A protein surface made of β-strands poses a mixed chemical problem. It offers nonpolar side chains to cover, but among them lie charged groups and backbone atoms that give up water reluctantly unless they find another partner. The target here, the phosphocarrier protein HPr from Rossellomorea, presents such a surface to a helical minibinder of 91 residues.

Target sequence: MRVQKVNICLIRGLSATNTSYFVQRARSFSSHVTLYKEGCCANGKDLMEVLDLDVRFGNHVTVMTEGEDESHAIVALVALLSGS

Starting binder: NRPYRELLEKAERSKLSLEDLEPVIEVLIEMIAYEDDISLRDKERIFRYIYKQARKSKRISRFLEEVFRKYPSVQRQYESFRRKVIKLLNQ

Predicted starting complex, target first:
């Protein structure tokens, strides 16, 4: 299991477009992906759950990945959220 | 199953590096802070996990102090839990 807290540097946060890109990338990994924000959680492969977190610029979100490719998944998804 | 139970169960089964453990501890504390109906039994299970990790590592102990500055109510509940544990160990 890999876990990392991310400061969201996306100016639009996880808008509909950015969320679609994030979810599509998360689905490319076999690992489970979970997002945590302010006591709530979302399946990172579920578009509606991620939209419901209401992730905005300057928010902190914690990413958890668990599976065979968890180390590649955490790096890629953190890079997306941090604007890299 | 409740999100904090799932996370805690995964953390208990995993051998986490300190870099992975710190955000897990912070999420668990945040869930206590934001969750209105988490049971005392579940809070104590979380606190036992955190206590064990803080005893193993000065880095975790310092990180825990940092997180508790953000959540003073959770800090008070944790200190109450610690006093109970210390009392039982002295019997």
């Amino acid at each position: 299991m890999r876990v990392q807290k991310v400061n969201i540097c996306l100016i639009r946060g996880l808008s509909a477009t950015n969320t679609s890109y994030f979810v599509q990338r998360a689905r490319s990994f076999s690992s489970h992906v979970t997002l945590y924000k302010e006591g709530c959680c979302a399946n990172g492969k579920d578009l509606m759950e991620v939209l419901d977190l209401d992730v905005r610029f300057g928010n902190h979100v914690t990413v958890m990945t668990e599976g065979e490719d968890e180390s590649h998944a955490i790096v890629a998804l953190v890079a997306l959220l941090s604007g890299s | 199953n409740r999100p904090y139970r799932e996370l805690l169960e995964k953390a208990e089964r995993s051998k986490l590096s300190l870099e992975d453990l710190e955000p897990v501890i912070e999420v668990l504390i945040e869930m206590i802070a934001y969750e209105d109906d988490i049971s005392l039994r579940d809070k104590e299970r979380i606190f036992r996990y955190i206590y064990k990790q803080a005893r193993k590592s000065k880095r975790i102990s310092r990180f825990l102090e940092e997180v508790f500055r953000k959540y003073p109510s959770v800090q008070r509940q944790y200190e109450s839990f610690r006093r109970k544990v210390i009392k039982l160990l002295n019997q």

On the target, the site comprises the strand residues Arg2, Val3, Gln4, Lys5, Tyr36, Cys40, Cys41, Thr62, Met64 and Glu66, with Met1, Glu38 and Gly39 in loops. The binder meets it mainly through helices 1 and 2.

Each design makes an edit to the reference, meaning the best binder so far, which at first is the starting sequence. All structures and outcomes here are computed predictions, and none comes from an assay.

## Design 1: Glu35Asn

After Glu35Asn, the binder shows a predicted gain in affinity over the reference. Binder position 35 lies in the loop after helix 2, where glutamate has no lasting contact with the target. Asparagine forms a hydrogen bond to the backbone of target Gly39. Its amide can donate a hydrogen bond, which a charged carboxylate cannot, and this probably accounts for the gain. The edit is carried forward in a new reference.

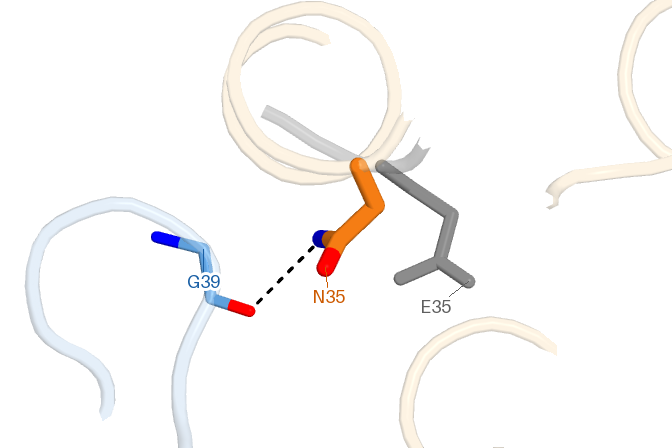
Glu35Asn is shown with the old side chain in gray, the new one in orange and target Gly39 in blue. Here and below, any dashes link polar atoms that lie close in one sampled model; only those that persist from model to model count as bonds in the text.

## Design 2: Ala11Gln

Let's talk about Ala11Gln. It is predicted to hurt binding severely. In binder helix 1, alanine and glutamine alike only graze target Met1, so the contacts do not explain the loss. The longer polar side chain may be hard to accommodate here, but that is conjecture. Ala11 stays.

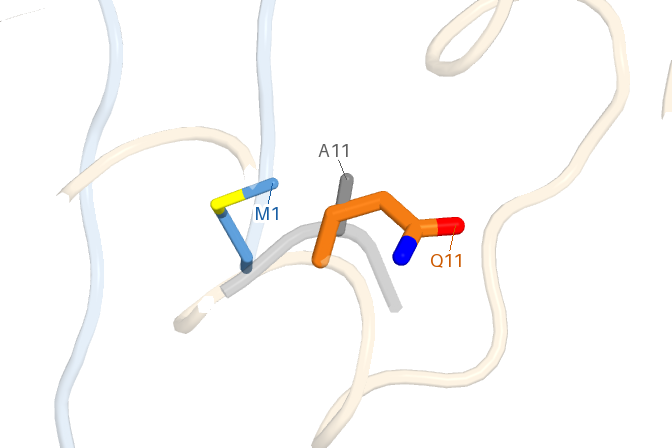
Ala11Gln is shown with target Met1.

## Design 3: Pro3Ala

With Pro3Ala, predicted binding holds steady versus the reference. Near the start of binder helix 1, proline rests against target Cys41, and alanine does the same. A small nonpolar side chain seems sufficient, with no special need for the ring. A tie does not replace the reference, so Pro3 remains.

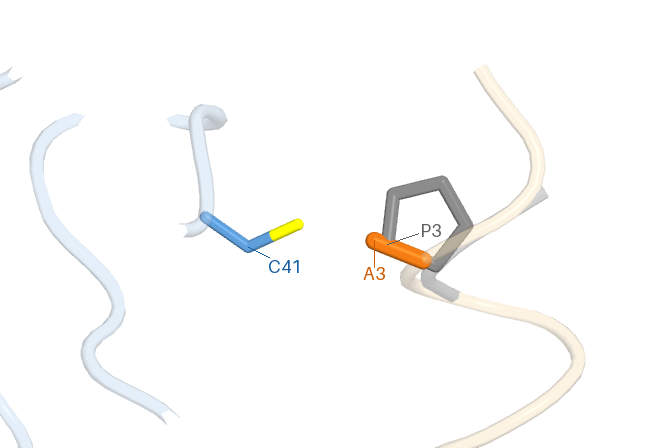
Pro3Ala is shown with target Cys41.

## Design 4: Met31Phe

After Met31Phe, the binder is expected to gain affinity over the reference. Methionine in binder helix 2 lies against target Tyr36 and Gly39. Phenylalanine keeps those contacts and also reaches target Cys40. A broad, rigid ring plausibly covers this patch better than a flexible chain, especially where glycine leaves the backbone accessible. The reference now carries Glu35Asn/Met31Phe.

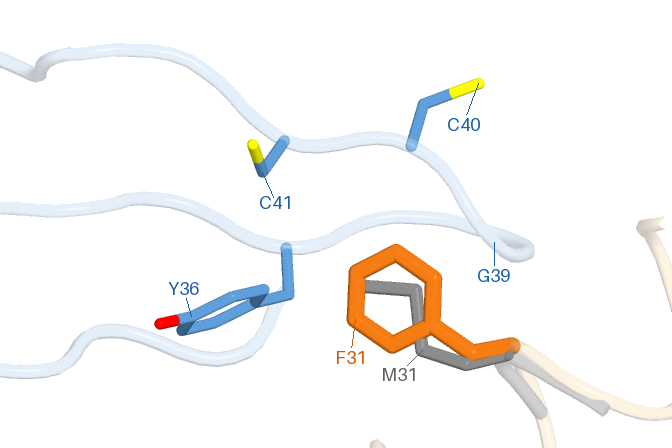
Met31Phe is shown with target Tyr36, Gly39, Cys40 and Cys41.

## Design 5: Lys10Leu

Consider Lys10Leu. It leaves predicted binding essentially unchanged. Lysine in binder helix 1 touches target Met1 and Glu66 and forms a salt bridge with the latter. Leucine touches both but cannot pair charges. The salt bridge may contribute little once the cost of shedding water is paid, or leucine's nonpolar contact may compensate. The reference keeps Lys10.

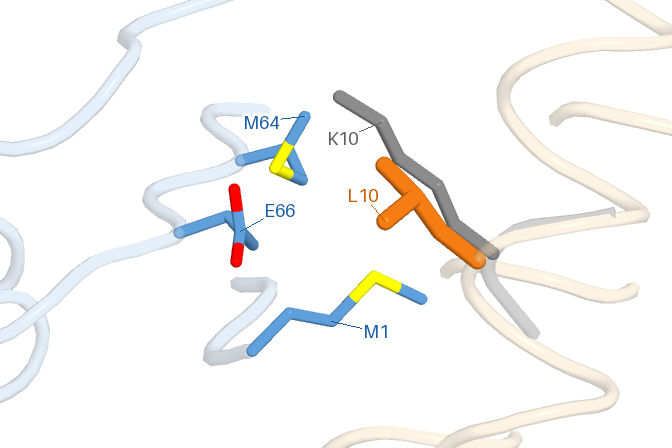
Lys10Leu is shown with target Met1, Met64 and Glu66.

## Design 6: Pro23Val

With Pro23Val, modelled binding deteriorates versus the reference. Proline in binder helix 2 sits against target Val3, while valine also reaches Gln4 and Thr62. Elsewhere, binder Asp20 comes to rest on target Val3 but loses its hydrogen bond to that backbone and its close fit against Arg2. Binder Glu26 also stops leaning on target Lys5. Replacing proline may shift the helix, so that added local contact costs more useful interactions nearby. Pro23 stays.

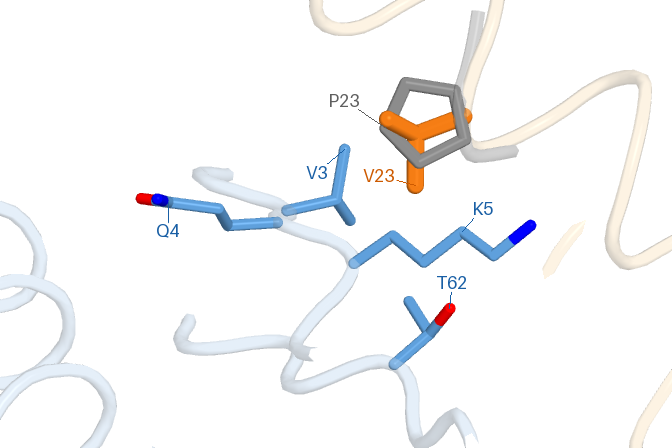
Pro23Val is shown with target Val3, Gln4, Lys5 and Thr62.

## Design 7: Leu7Phe

After Leu7Phe, the binder shows a computed loss in affinity relative to the reference. Leucine in binder helix 1 meets target Tyr36, and phenylalanine adds target Met1. However, binder Asp20 loses its hydrogen bond to the target Val3 backbone, and binder Phe31 parts from target Cys40. The larger ring seems to disturb how the whole binder sits. Leu7 is retained.

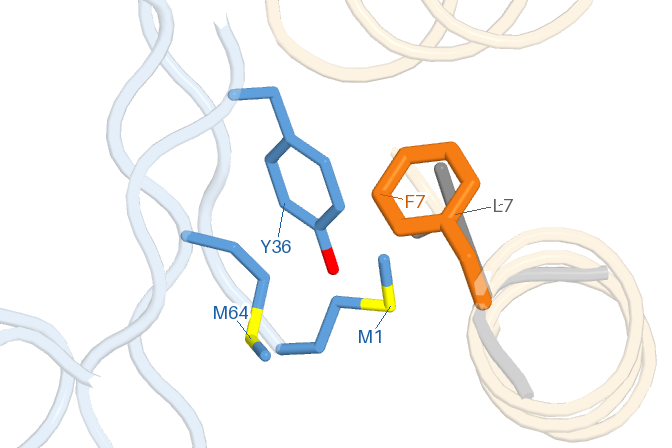
Leu7Phe is shown with target Met1, Tyr36 and Met64.

## Design 8: Val85Gly

Let's turn to Val85Gly. It makes no appreciable difference to predicted binding. The position is in binder helix 5, where neither residue keeps contact with the target. Glycine generally destabilizes helices, so a tie in modelled binding says little about the stability of the fold. The edit is not carried forward.

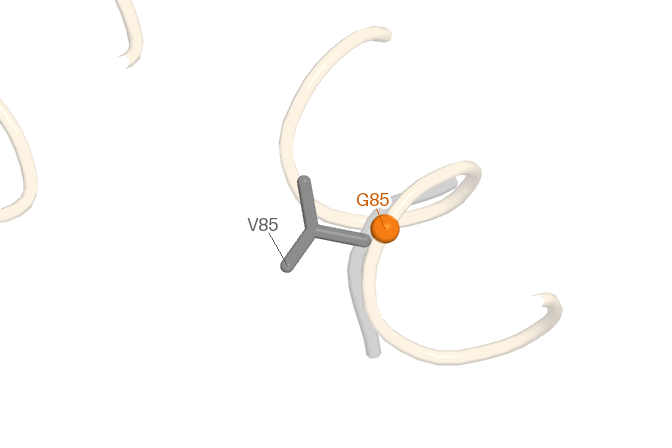
Val85Gly is shown with no target residue near enough to be drawn.

## Design 9: Asp20Val

With Asp20Val, predicted binding weakens versus the reference. Aspartate in binder helix 2 lies against target Arg2, forms a salt bridge with it, and hydrogen bonds to the backbone of target Val3. Valine trades all of this for simple contact with Val3. The likely problem is that a hydrocarbon can satisfy neither the arginine's charge nor a polar backbone group. Asp20 stays.

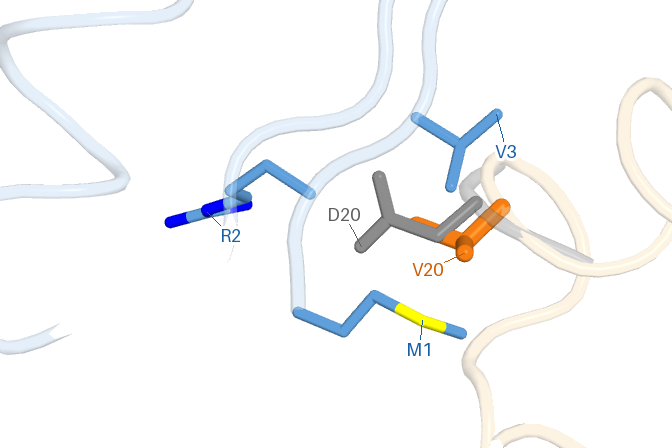
Asp20Val is shown with target Met1, Arg2 and Val3.

## Design 10: Pro3Asp

After Pro3Asp, the binder is predicted to lose affinity relative to the reference. Proline's contact with target Cys41 dwindles to a glancing one with aspartate. Since alanine is tolerated here, losing the ring is an unlikely cause. More probably, a carboxylate prefers water to the fairly nonpolar cysteine. The reference is unchanged.

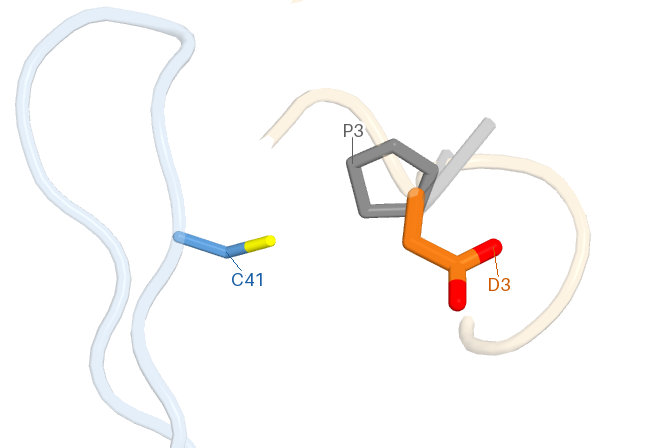
Pro3Asp is shown with target Cys41.

## Design 11: Pro3Tyr

Now take Pro3Tyr. It hurts modelled binding to the target. Tyrosine preserves the contact with target Cys41 and adds a hydrogen bond to target Glu49, but binder Phe31 loses touch with target Cys40. Bulk at position 3 may unsettle the neighboring patch by more than the hydrogen bond repays. Taken together, the variants suggest a preference for something small and nonpolar, and Pro3 stays.

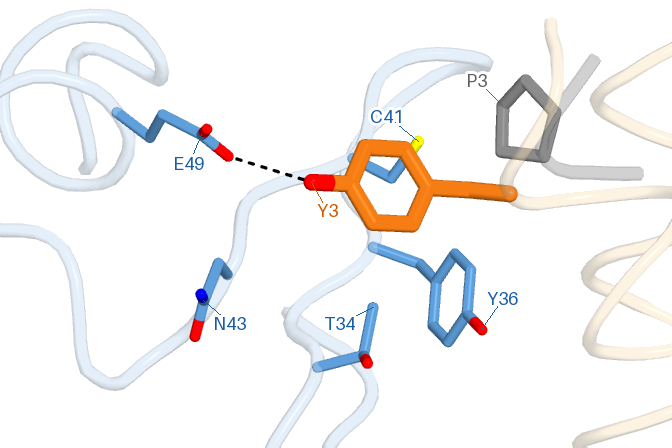
Pro3Tyr is shown with target Thr34, Tyr36, Cys41, Asn43 and Glu49.

## Design 12: Phe31Asn

With Phe31Asn, computed binding deteriorates sharply versus the reference. The binder's ring covers target Tyr36, Gly39 and Cys40, whereas asparagine merely brushes Gly39. Phenylalanine thus ranks above methionine, and asparagine far below phenylalanine, which suggests that this position rewards broad nonpolar coverage. Phe31 is kept.

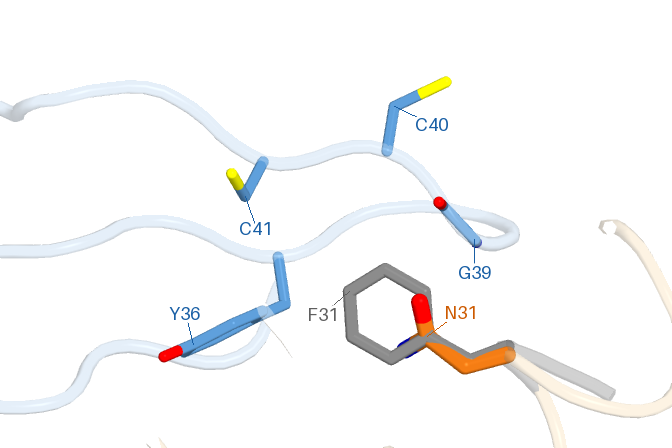
Phe31Asn is shown with target Tyr36, Gly39, Cys40 and Cys41.

## Design 13: Glu30Gln

After Glu30Gln, the binder's predicted affinity is on a par with the reference. Either side chain, projecting from binder helix 2, only skims target Glu38 and Gly39. Removing a negative charge near Glu38 could in principle relieve repulsion, but the contact is apparently too marginal to matter. Glu30 remains.

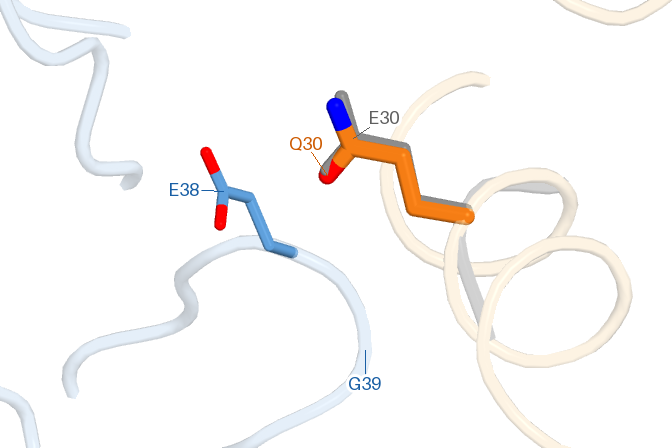
Glu30Gln is shown with target Glu38 and Gly39.

## Design 14: Tyr34Asp

Let's talk about Tyr34Asp. It is expected to hurt binding greatly. Tyrosine, at the end of binder helix 2, lies across target Glu38 and Gly39, while aspartate meets only Glu38. The edit both uncovers the glycine and places an acid beside an acid. Either could contribute, and this design cannot separate them. Tyr34 stays.

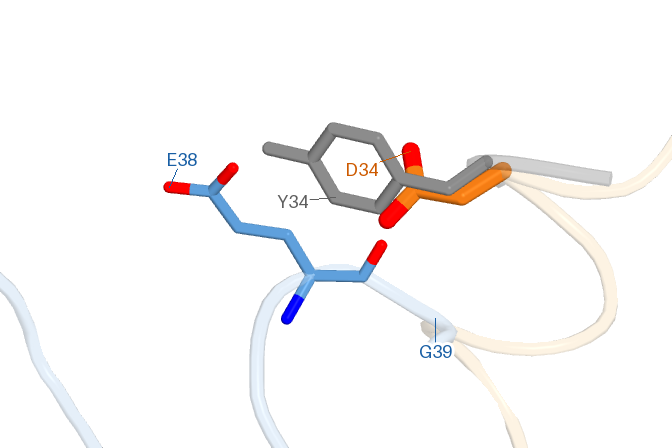
Tyr34Asp is shown with target Glu38 and Gly39.

## Design 15: Asp20Leu

With Asp20Leu, predicted binding falls far below that of the reference. Like valine, leucine touches target Val3 but gives up the backbone hydrogen bond and the interactions with target Arg2. Binder Lys10 also loses contact with target Met1. That further disturbance may explain why the penalty is larger than with valine. Asp20 is retained.

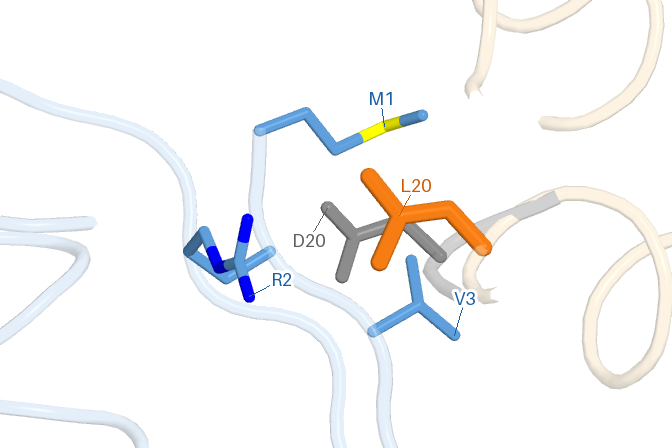
Asp20Leu is shown with target Met1, Arg2 and Val3.

## Design 16: Asp20Glu

After Asp20Glu, the binder roughly matches the reference in computed affinity. Glutamate lies against target Arg2 and Val3 and preserves the hydrogen bond to the Val3 backbone. The salt bridge to Arg2 is no longer seen, and binder Glu26 no longer rests against target Lys5. Set beside valine and leucine, this suggests that a carboxylate reaching the backbone while staying near Arg2 matters more than the exact ion pair. The reference keeps Asp20.

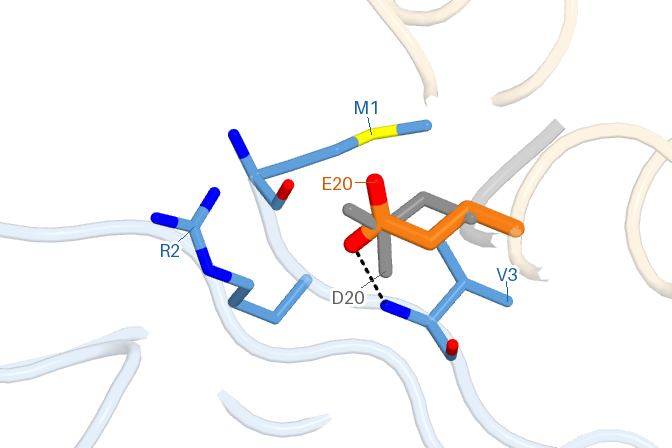
Asp20Glu is shown with target Met1, Arg2 and Val3.

## What this target wants

The best design overall is Glu35Asn/Met31Phe. It is predicted to bind far better than the starting binder, and its interface is modelled with confidence.

Final binder: NRPYRELLEKAERSKLSLEDLEPVIEVLIEFIAYNDDISLRDKERIFRYIYKQARKSKRISRFLEEVFRKYPSVQRQYESFRRKVIKLLNQ

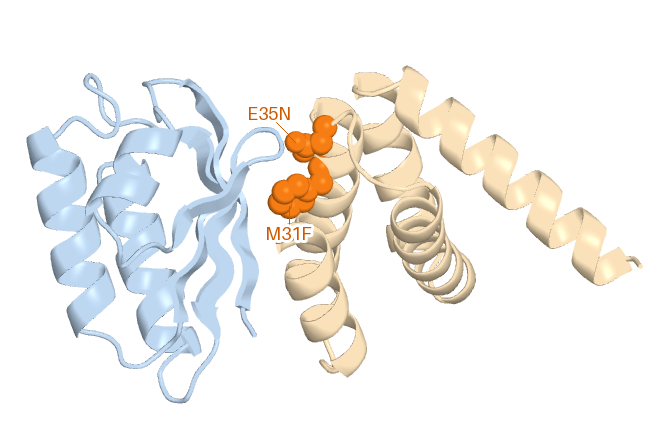
The whole final complex is shown with the target in pale blue, the binder in pale orange and the side chains of Glu35Asn/Met31Phe as orange spheres.

The predictions favor a binder that covers the region around target Gly39 with aromatic rings and offers polar partners to the target backbone. On the binder, that means phenylalanine at 31 over target Tyr36, Gly39 and Cys40, tyrosine at 34 across target Glu38 and Gly39, and asparagine at 35 bonding to the Gly39 backbone. Toward the other end of helix 2, position 20 wants aspartate or glutamate to engage target Arg2 and the Val3 backbone.

Around these anchors, the predictions favor modest size: proline or alanine at binder position 3, leucine at 7, alanine at 11 and proline at 23. Binder positions 10, 30 and 85 each tolerate the replacement tried.

The predictions disfavor short polar residues in place of the rings at 31 and 34, aliphatic side chains at 20, and an acid or a large ring at 3. They also caution against adding contacts for their own sake, since edits at binder positions 3, 7 and 23 that touch more of the target come with lost interactions at the anchors and weaker predicted binding.